The target was a bacterial type II toxin-antitoxin system mRNA interferase toxin of the RelE/StbE family.

Target sequence: MFTLVVPDQFLKTANKFFNRHPDLISQLIKIIEILINDPLHPSLQLHSLKGKFKGLSAIRLAYKYRITIIMQIEKKEITLIDIGSHNNIYR

Starting nanobody (VHH), numbered sequentially along the chain: QVQLVESGGGLVQAGGSLRLSCAASGFTSRIFIMRWYRQAPGKEREWVAAILPTFNFTYYADSVKGRFTISRDNAKNTVYLQMNSLKPEDTAVYYCNVLLPDAGGRLESYWGQGTQVTVSA

Structure prediction before any mutation:
């Protein structure tokens, strides 16, 4: 079982995102449950980021949208960092 | 100390209604998600409804859409589940669950002890 860490900055960013995309909030709920139980579940499409984002990973929220995370397997912690479009979240 | 107390369960005939309450206390942080789950005899616990106060959003399992309504009283940290058009298949122990952040933002899950709902034919 993993513990989610939801920093205030992520909540602020997510609130702005879901004001624009209220239909995706139900998907966030599903992702939270999957992350806690099995962060390697194929539906998440977990992958490591490269370059200046090395040390971060991304998971799929929807076709065009991703959530950026830090996964600390030894601590069993997943920190939610950012949420946005695929093209914008990696800048 | 976080406490969740469910109430409002009971025995009702098919087609009837019940209103469940979940009173949450013992914390100062904001609730990230508050959820209702249920567990029927011989089955796994299943999710029923959720409310996400930060996003002012409610969400339902397909099996209860149109019949159940989750709501909250902002002043009391109390969440309600209004259950209408009840069916024998809704018979279960209903559990309240909350996810609360600690000071570091770590979400912790808390469960109530459940309230029995029995729907007779």
């Amino acid at each position: 079982m993993f513990t989610l860490v939801v920093p205030d900055q992520f909540l602020k960013t997510a609130n702005k995102f879901f004001n624009r995309h209220p239909d995706l909030i139900s998907q966030l709920i599903k992702i939270i449950e999957i992350l806690i139980n099995d962060p390697l579940h194929p539906s998440l499409q977990l992958h490591s980021l490269k370059g200046k984002f090395k040390g971060l990973s991304a998971i799929r929220l929807a076709y065009k949208y991703r959530i950026t995370i830090i996964m600390q397997i030894e601590k069993k912690e997943i920190t939610l960092i950012d949420i946005g479009s695929h093209n914008n979240i990696y800048r | 100390q976080v406490q969740l107390v469910e109430s409002g369960g009971g025995l009702v005939q098919a087609g009837g209604s019940l209103r469940l309450s979940c009173a949450a206390s013992g914390f100062t942080s904001r609730i990230f998600i508050m959820r209702w789950y249920r567990q029927a005899p011989g089955k796994e616990r299943e999710w029923v409804a959720a409310i996400l106060p930060t996003f002012n959003f409610t969400y339902y399992a397909d099996s209860v859409k149109g019949r159940f309504t989750i709501s909250r009283d902002n002043a009391k940290n109390t969440v309600y589940l209004q259950m209408n058009s009840l069916k024998p298949e809704d018979t279960a122990v209903y559990y309240c669950n909350v996810l609360l952040p600690d000071a570091g933002g770590r979400l912790e899950s808390y469960w109530g002890q459940g309230t029995q709902v029995t729907v007779s034919a």

All structures and outcomes below were predicted by computation, and none was measured.

## Variant 1: Y59H and L99V

Y59H altered a CDR2 tyrosine that lay against target helix residues S26 and I29, and L99V shortened a CDR3 leucine with no persistent target contact. Against the starting design, this variant lost on predicted affinity. It could not be placed reliably on the target, so its contacts were unknown, and the loss could not be assigned to either substitution. The starting sequence remained the working design.

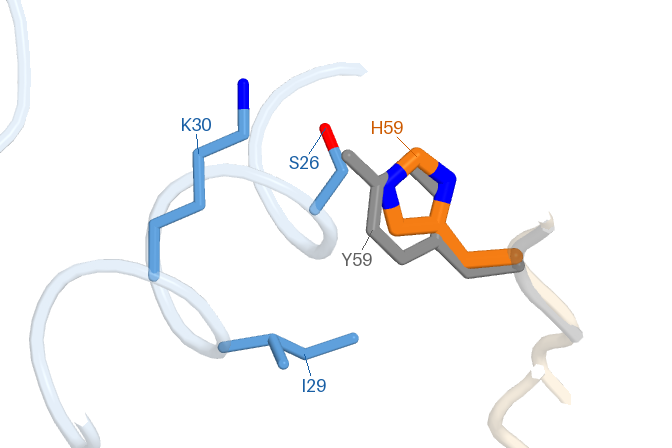
Y59H overlaid on the earlier design's pose, with the old side chain in gray, the new one in orange and target residues S26, I29 and K30 in blue. Here and below, any dashes link polar atoms that lie close in one sampled model; a bond that most other predictions lack is treated as absent in the text.

## Variant 2: T54L and D102E

T54L replaced a CDR2 threonine that grazed target N15, and D102E lengthened a CDR3 aspartate that made no lasting contact. Taken together, the substitutions appeared binding-neutral in the prediction and were not kept. Binder L54 reached target L11, while E102 still found no steady partner. The added hydrophobic contact brought no evident net benefit.

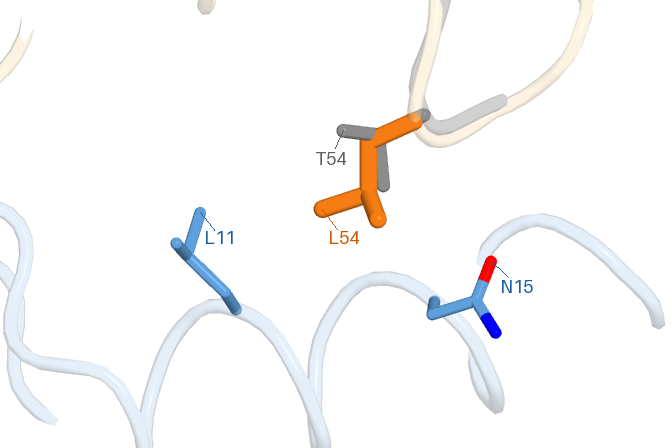
T54L beside target residues L11 and N15.

## Variant 3: R30K and L107Y

R30K changed a CDR1 arginine that formed a salt bridge with target D8. L107Y changed a CDR3 leucine that rested against target L4 and V6 and shared a backbone hydrogen bond with L4. Were the binder to take on both, the expected result would be a loss of binding, and neither was retained. No dependable binding mode emerged. Tyrosine may have been too bulky beside the target strand, or lysine a poorer partner for D8, but the two effects were not separated.

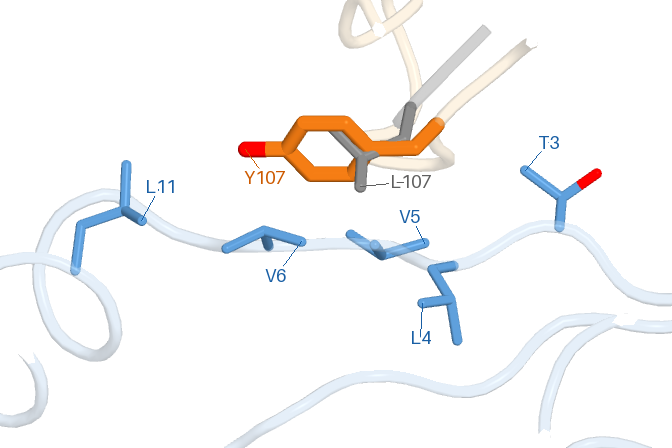
L107Y superimposed on the earlier design's pose, with target residues T3, L4, V5, V6 and L11.

## Variant 4: R106K and L107E

R106K replaced a CDR3 arginine that lay against target T3 and E77, hydrogen-bonding to the first and forming a salt bridge with the second. L107E put a carboxylate where leucine had met target L4 and V6. Against the working design, the variant lost on modelled affinity and was dropped. Its position on the target was uncertain. Burying a charge against hydrophobic residues is generally costly, although the lysine could also have contributed.

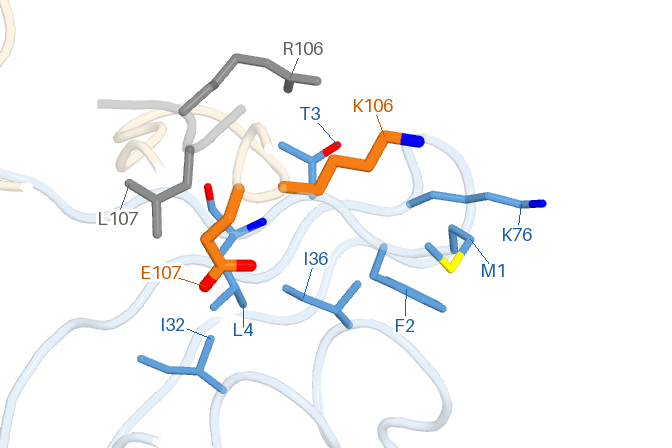
L107E and R106K overlaid on the earlier design's pose, with target residues including T3, L4, I32 and I36.

## Variant 5: Y59F

Y59F removed only the hydroxyl from the binder tyrosine that contacted target S26 and I29. Taken on its own, it appeared to disfavor binding in the prediction and was not adopted. The complex could not be modelled with confidence. No hydrogen bond had been identified for the hydroxyl, so the contacts did not explain the loss.

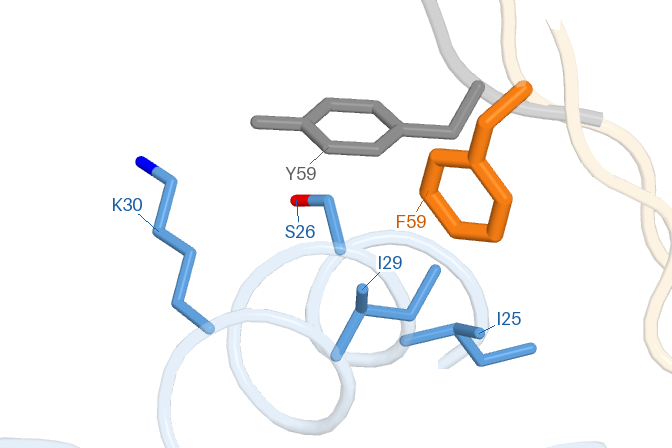
Y59F near target residues I25, S26, I29 and K30.

## Variant 6: R106N

R106N put a short, neutral amide in place of the binder arginine that engaged target T3 and E77. Were the binder to carry it, the predicted result would be weaker binding, so the arginine stayed. The variant had no well-defined pose. Asparagine cannot form a salt bridge and has much less reach, which suggested that the charge or length of arginine mattered here.

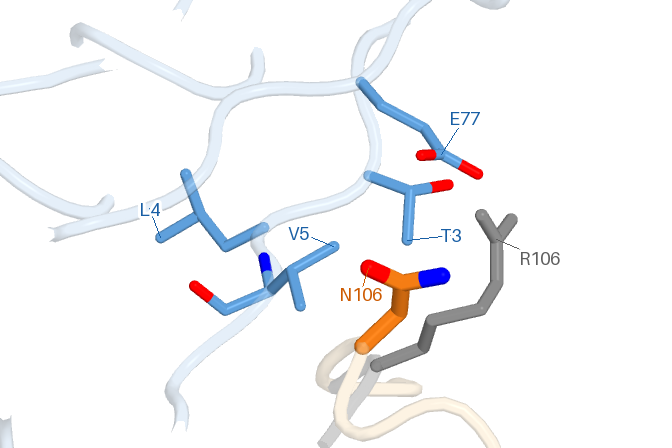
R106N placed on the earlier design's pose, with target residues T3, L4, V5 and E77.

## Variant 7: F57S and Y59L

F57S and Y59L removed two aromatic rings from CDR2, the first of which had touched target I25 and the second target S26 and I29. Against the working design, this variant won on predicted affinity by a large margin, and both substitutions were carried forward. Binder S57 still contacted I25, while L59 spanned I25, S26 and I29. Smaller side chains may have let CDR2 settle more comfortably against the helix, though this comparison could not divide the credit between them.

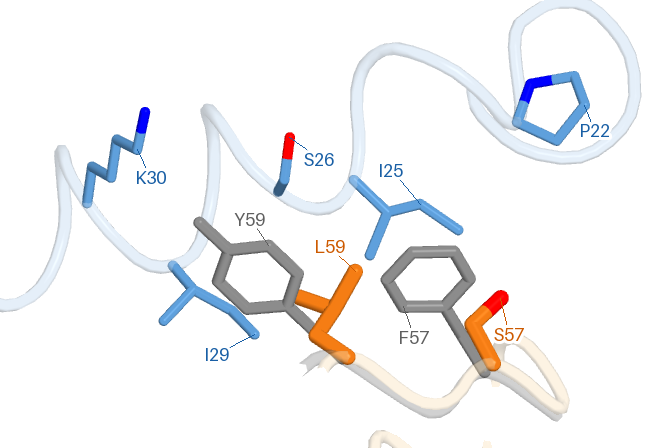
Y59L and F57S with target residues P22, I25, S26, I29 and K30.

## Variant 8: T54L

T54L was made alone in the new working design, where the threonine again only brushed target N15. In isolation, it appeared neutral for predicted binding and was left out. As in variant 2, the leucine met target L11. The repeated result suggested that extra hydrophobic contact at this spot contributed little.

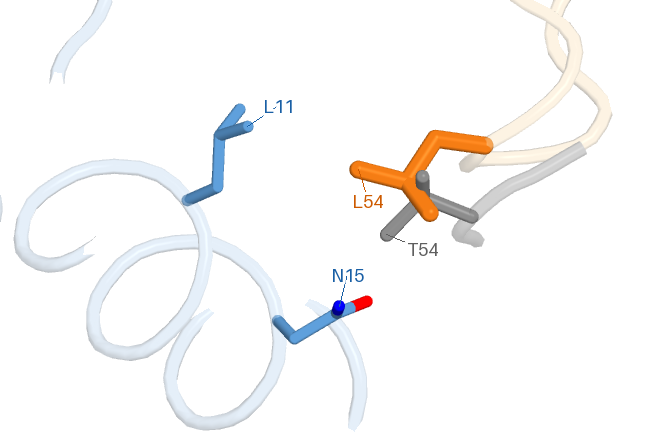
T54L with target residues L11 and N15.

## Variant 9: L52F

L52F enlarged a CDR2 leucine that sat against target I25 and I29. Were the binder to take it on, essentially no change in binding would be expected, and leucine was retained. The phenylalanine contacted target I29 and I32. Elsewhere, binder R106 gained contact with target V5, and binder F55 lost contact with target N15. These gains and losses may have roughly cancelled.

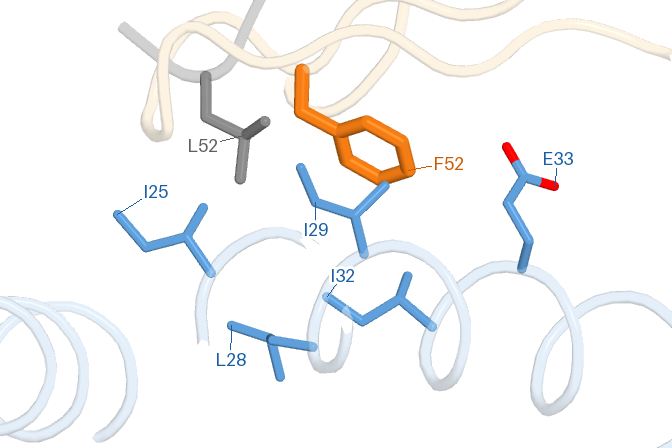
L52F among target residues I25, L28, I29, I32 and E33.

## Variant 10: L52V and R106A

L52V shortened the binder leucine touching target I25 and I29, and R106A truncated the arginine that contacted target T3 and paired with target E77. Against the working design, the variant lost on computed affinity and was set aside. V52 reached only I29, while A106 merely skimmed target T3, L4 and V5. Loss of the salt bridge was a plausible cause, in line with R106N, but reduced packing at position 52 could not be excluded.

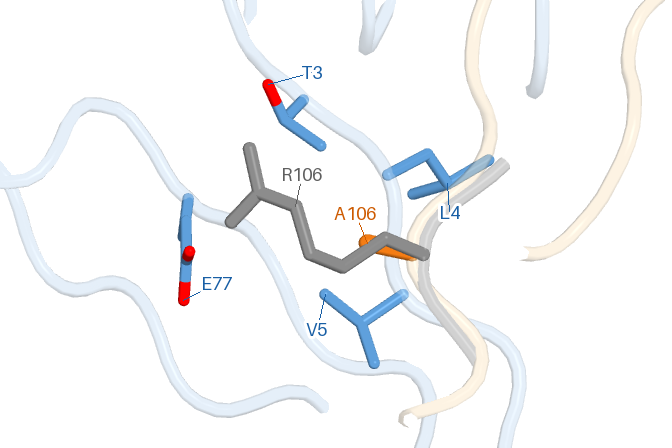
R106A beside target residues T3, L4, V5 and E77.

## Variant 11: F55L

F55L replaced the CDR2 ring that covered target helix residues A14, N15, F18, I25 and L28. By itself, the substitution appeared to disfavor modelled binding and was not kept. Of those partners, leucine retained only N15. It was probably too small to span this broad, mostly hydrophobic patch, implying that nonpolar character alone was insufficient.

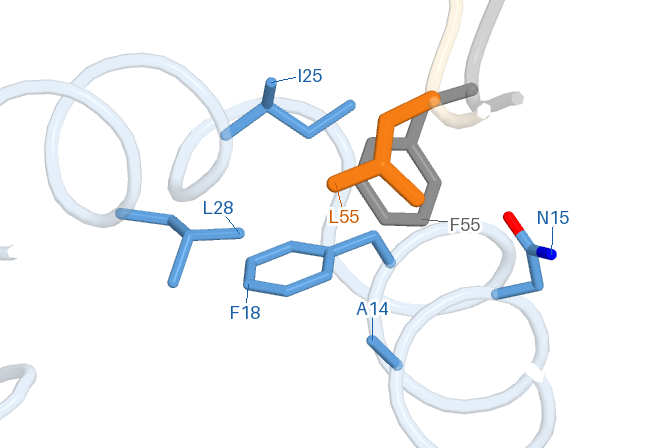
F55L with target residues A14, N15, F18, I25 and L28.

## Variant 12: F55N and G105Y

F55N exchanged the same binder ring for a small polar group. G105Y added a bulky side chain to a CDR3 glycine whose backbone hydrogen-bonded to that of target V6. Were the binder to acquire both, the predicted result would be a large loss of binding, and the pair was rejected. No reliable pose was obtained. Asparagine probably covered the hydrophobic patch poorly, and tyrosine may have disturbed the backbone pairing, but neither was tested alone.

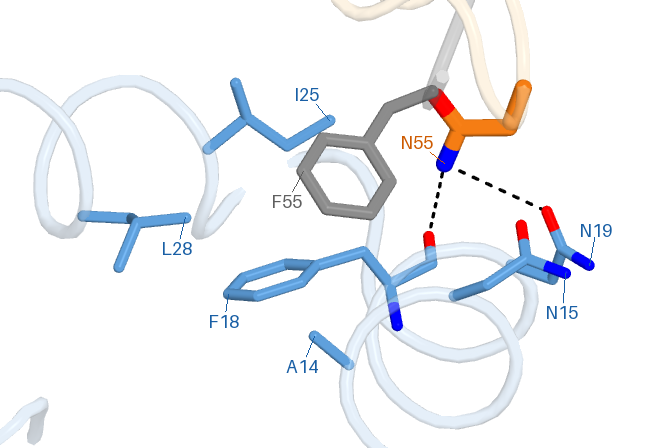
F55N with target residues A14, N15, F18, N19, I25 and L28.

## Variant 13: I33L

I33L changed a CDR1 isoleucine that made only marginal contact with target I32. Against the working design, the variant won on predicted affinity and took its place. Binder L33 rested against target I29, and binder L52 gained contact with target L28. Because the two isomers differ in branching and not in size, the benefit probably came from a better shape match to the helix.

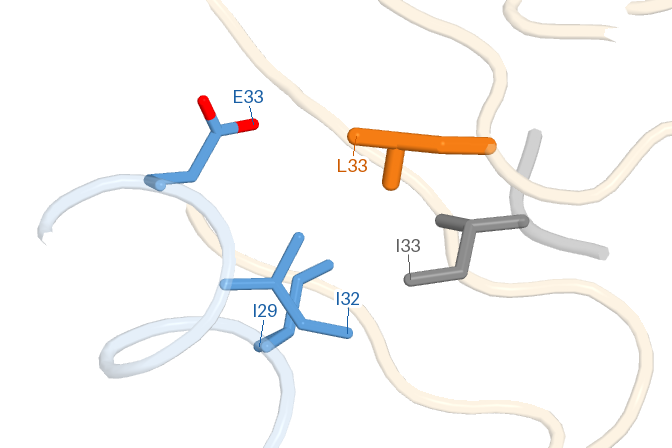
I33L near target residues I29, I32 and E33.

## Variant 14: F55W

F55W enlarged the binder ring that contacted target A14, N15, F18, I25 and L28. Taken on its own, it appeared to favor binding in the prediction and joined the working design. Tryptophan kept all of these partners and added a hydrogen bond to N15. Elsewhere, binder F32 picked up contact with target L11, framework W47 hydrogen-bonded to target E33, and binder S57 hydrogen-bonded to the backbone of target S26. The indole, a broad ring bearing a hydrogen-bond donor, plausibly suited a hydrophobic patch with a polar neighbor, and the other new contacts may have helped.

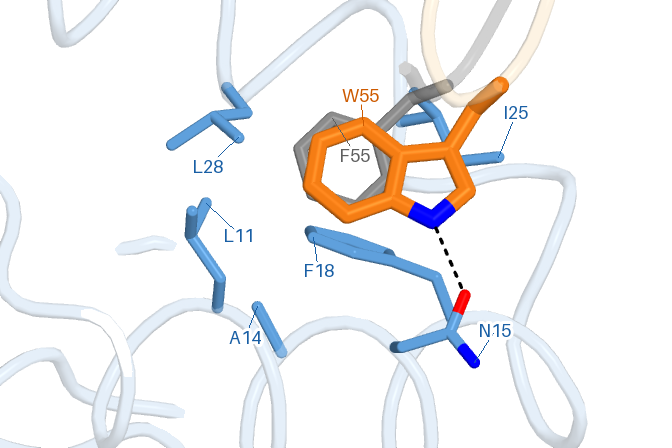
F55W among target residues L11, A14, N15, F18, I25 and L28.

## Variant 15: S57F

S57F restored the original CDR2 phenylalanine where serine touched target I25 and hydrogen-bonded to the backbone of target S26. Were the binder to revert in this way, the expected result would be a large loss of binding, so serine was kept. The ring contacted target I25, S26 and I29 but could not supply serine's hydrogen bond. Binder W47 also lost its bond to target E33, and binder L52 its contact with target L28. The bulky ring therefore seemed to gain local contact at the expense of the overall fit. This supported a role for F57S in variant 7, although the effect of Y59L alone remained unknown.

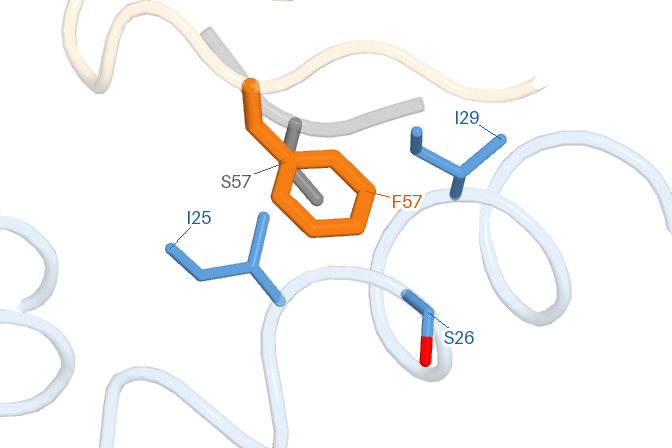
S57F beside target residues I25, S26 and I29.

## Variant 16: R35E

R35E reversed the charge of a CDR1 arginine that formed a salt bridge with target E33. Against the working design, the variant lost on predicted affinity and was discarded. The new glutamate lay close to E33, while binder W47 lost its hydrogen bond to that residue and binder R106 lost contact with target V5. Replacing an attraction with a repulsion was the likely cause.

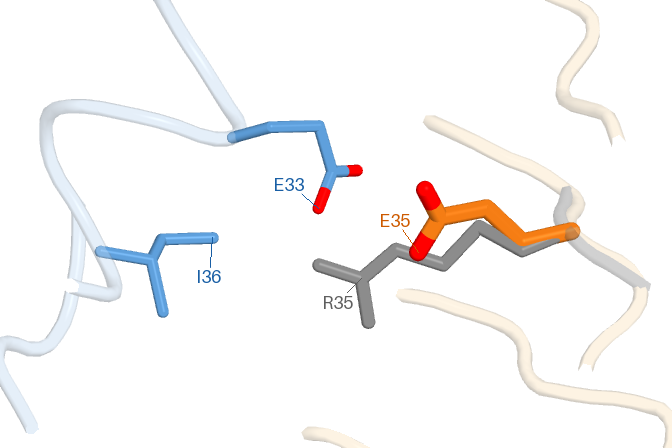
R35E with target residues E33 and I36.

## Final design and target preferences

The best design was variant 14, which carried I33L, F55W, F57S and Y59L. It was predicted to bind far better than the starting nanobody, and its interface was modelled with confidence.

Final sequence: QVQLVESGGGLVQAGGSLRLSCAASGFTSRIFLMRWYRQAPGKEREWVAAILPTWNSTLYADSVKGRFTISRDNAKNTVYLQMNSLKPEDTAVYYCNVLLPDAGGRLESYWGQGTQVTVSA

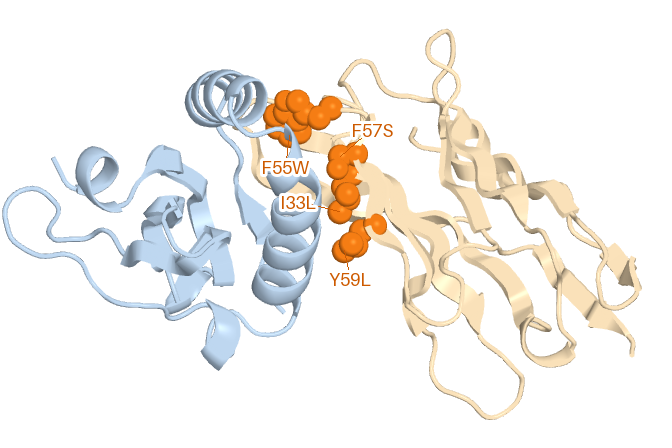
The whole final complex, with the target in pale blue, the binder in pale orange and side chains that differ from the start as orange spheres.

On the target's helical surface, the predictions favored a large aromatic residue at binder position 55, with tryptophan the best of those tried for covering target A14, F18, I25 and L28 and bonding to N15. Along the target helix from I25 to I32, fit appeared to matter more than bulk. The preferred binder had a small, polar serine at 57, accompanied by leucine at 59, and leucines at 33 and 52. Binder F32, which was never varied, added hydrophobic contact with target V6, L11 and I32.

The predictions also favored arginines opposite two acidic target residues: binder R35 at E33, supported by W47, and binder R106 at E77. In CDR3, G105 and L107 paired their backbones with target V6 and L4. Both were altered only alongside other substitutions, always with a predicted loss, so keeping glycine and leucine was the cautious choice.

The changes to avoid, according to the predictions, were a smaller side chain at binder position 55, phenylalanine at 57, a negative charge at 35 and removal of the arginine at 106, as well as Y59F in the starting background. Extra hydrophobic bulk at 52 or 54 offered no predicted advantage.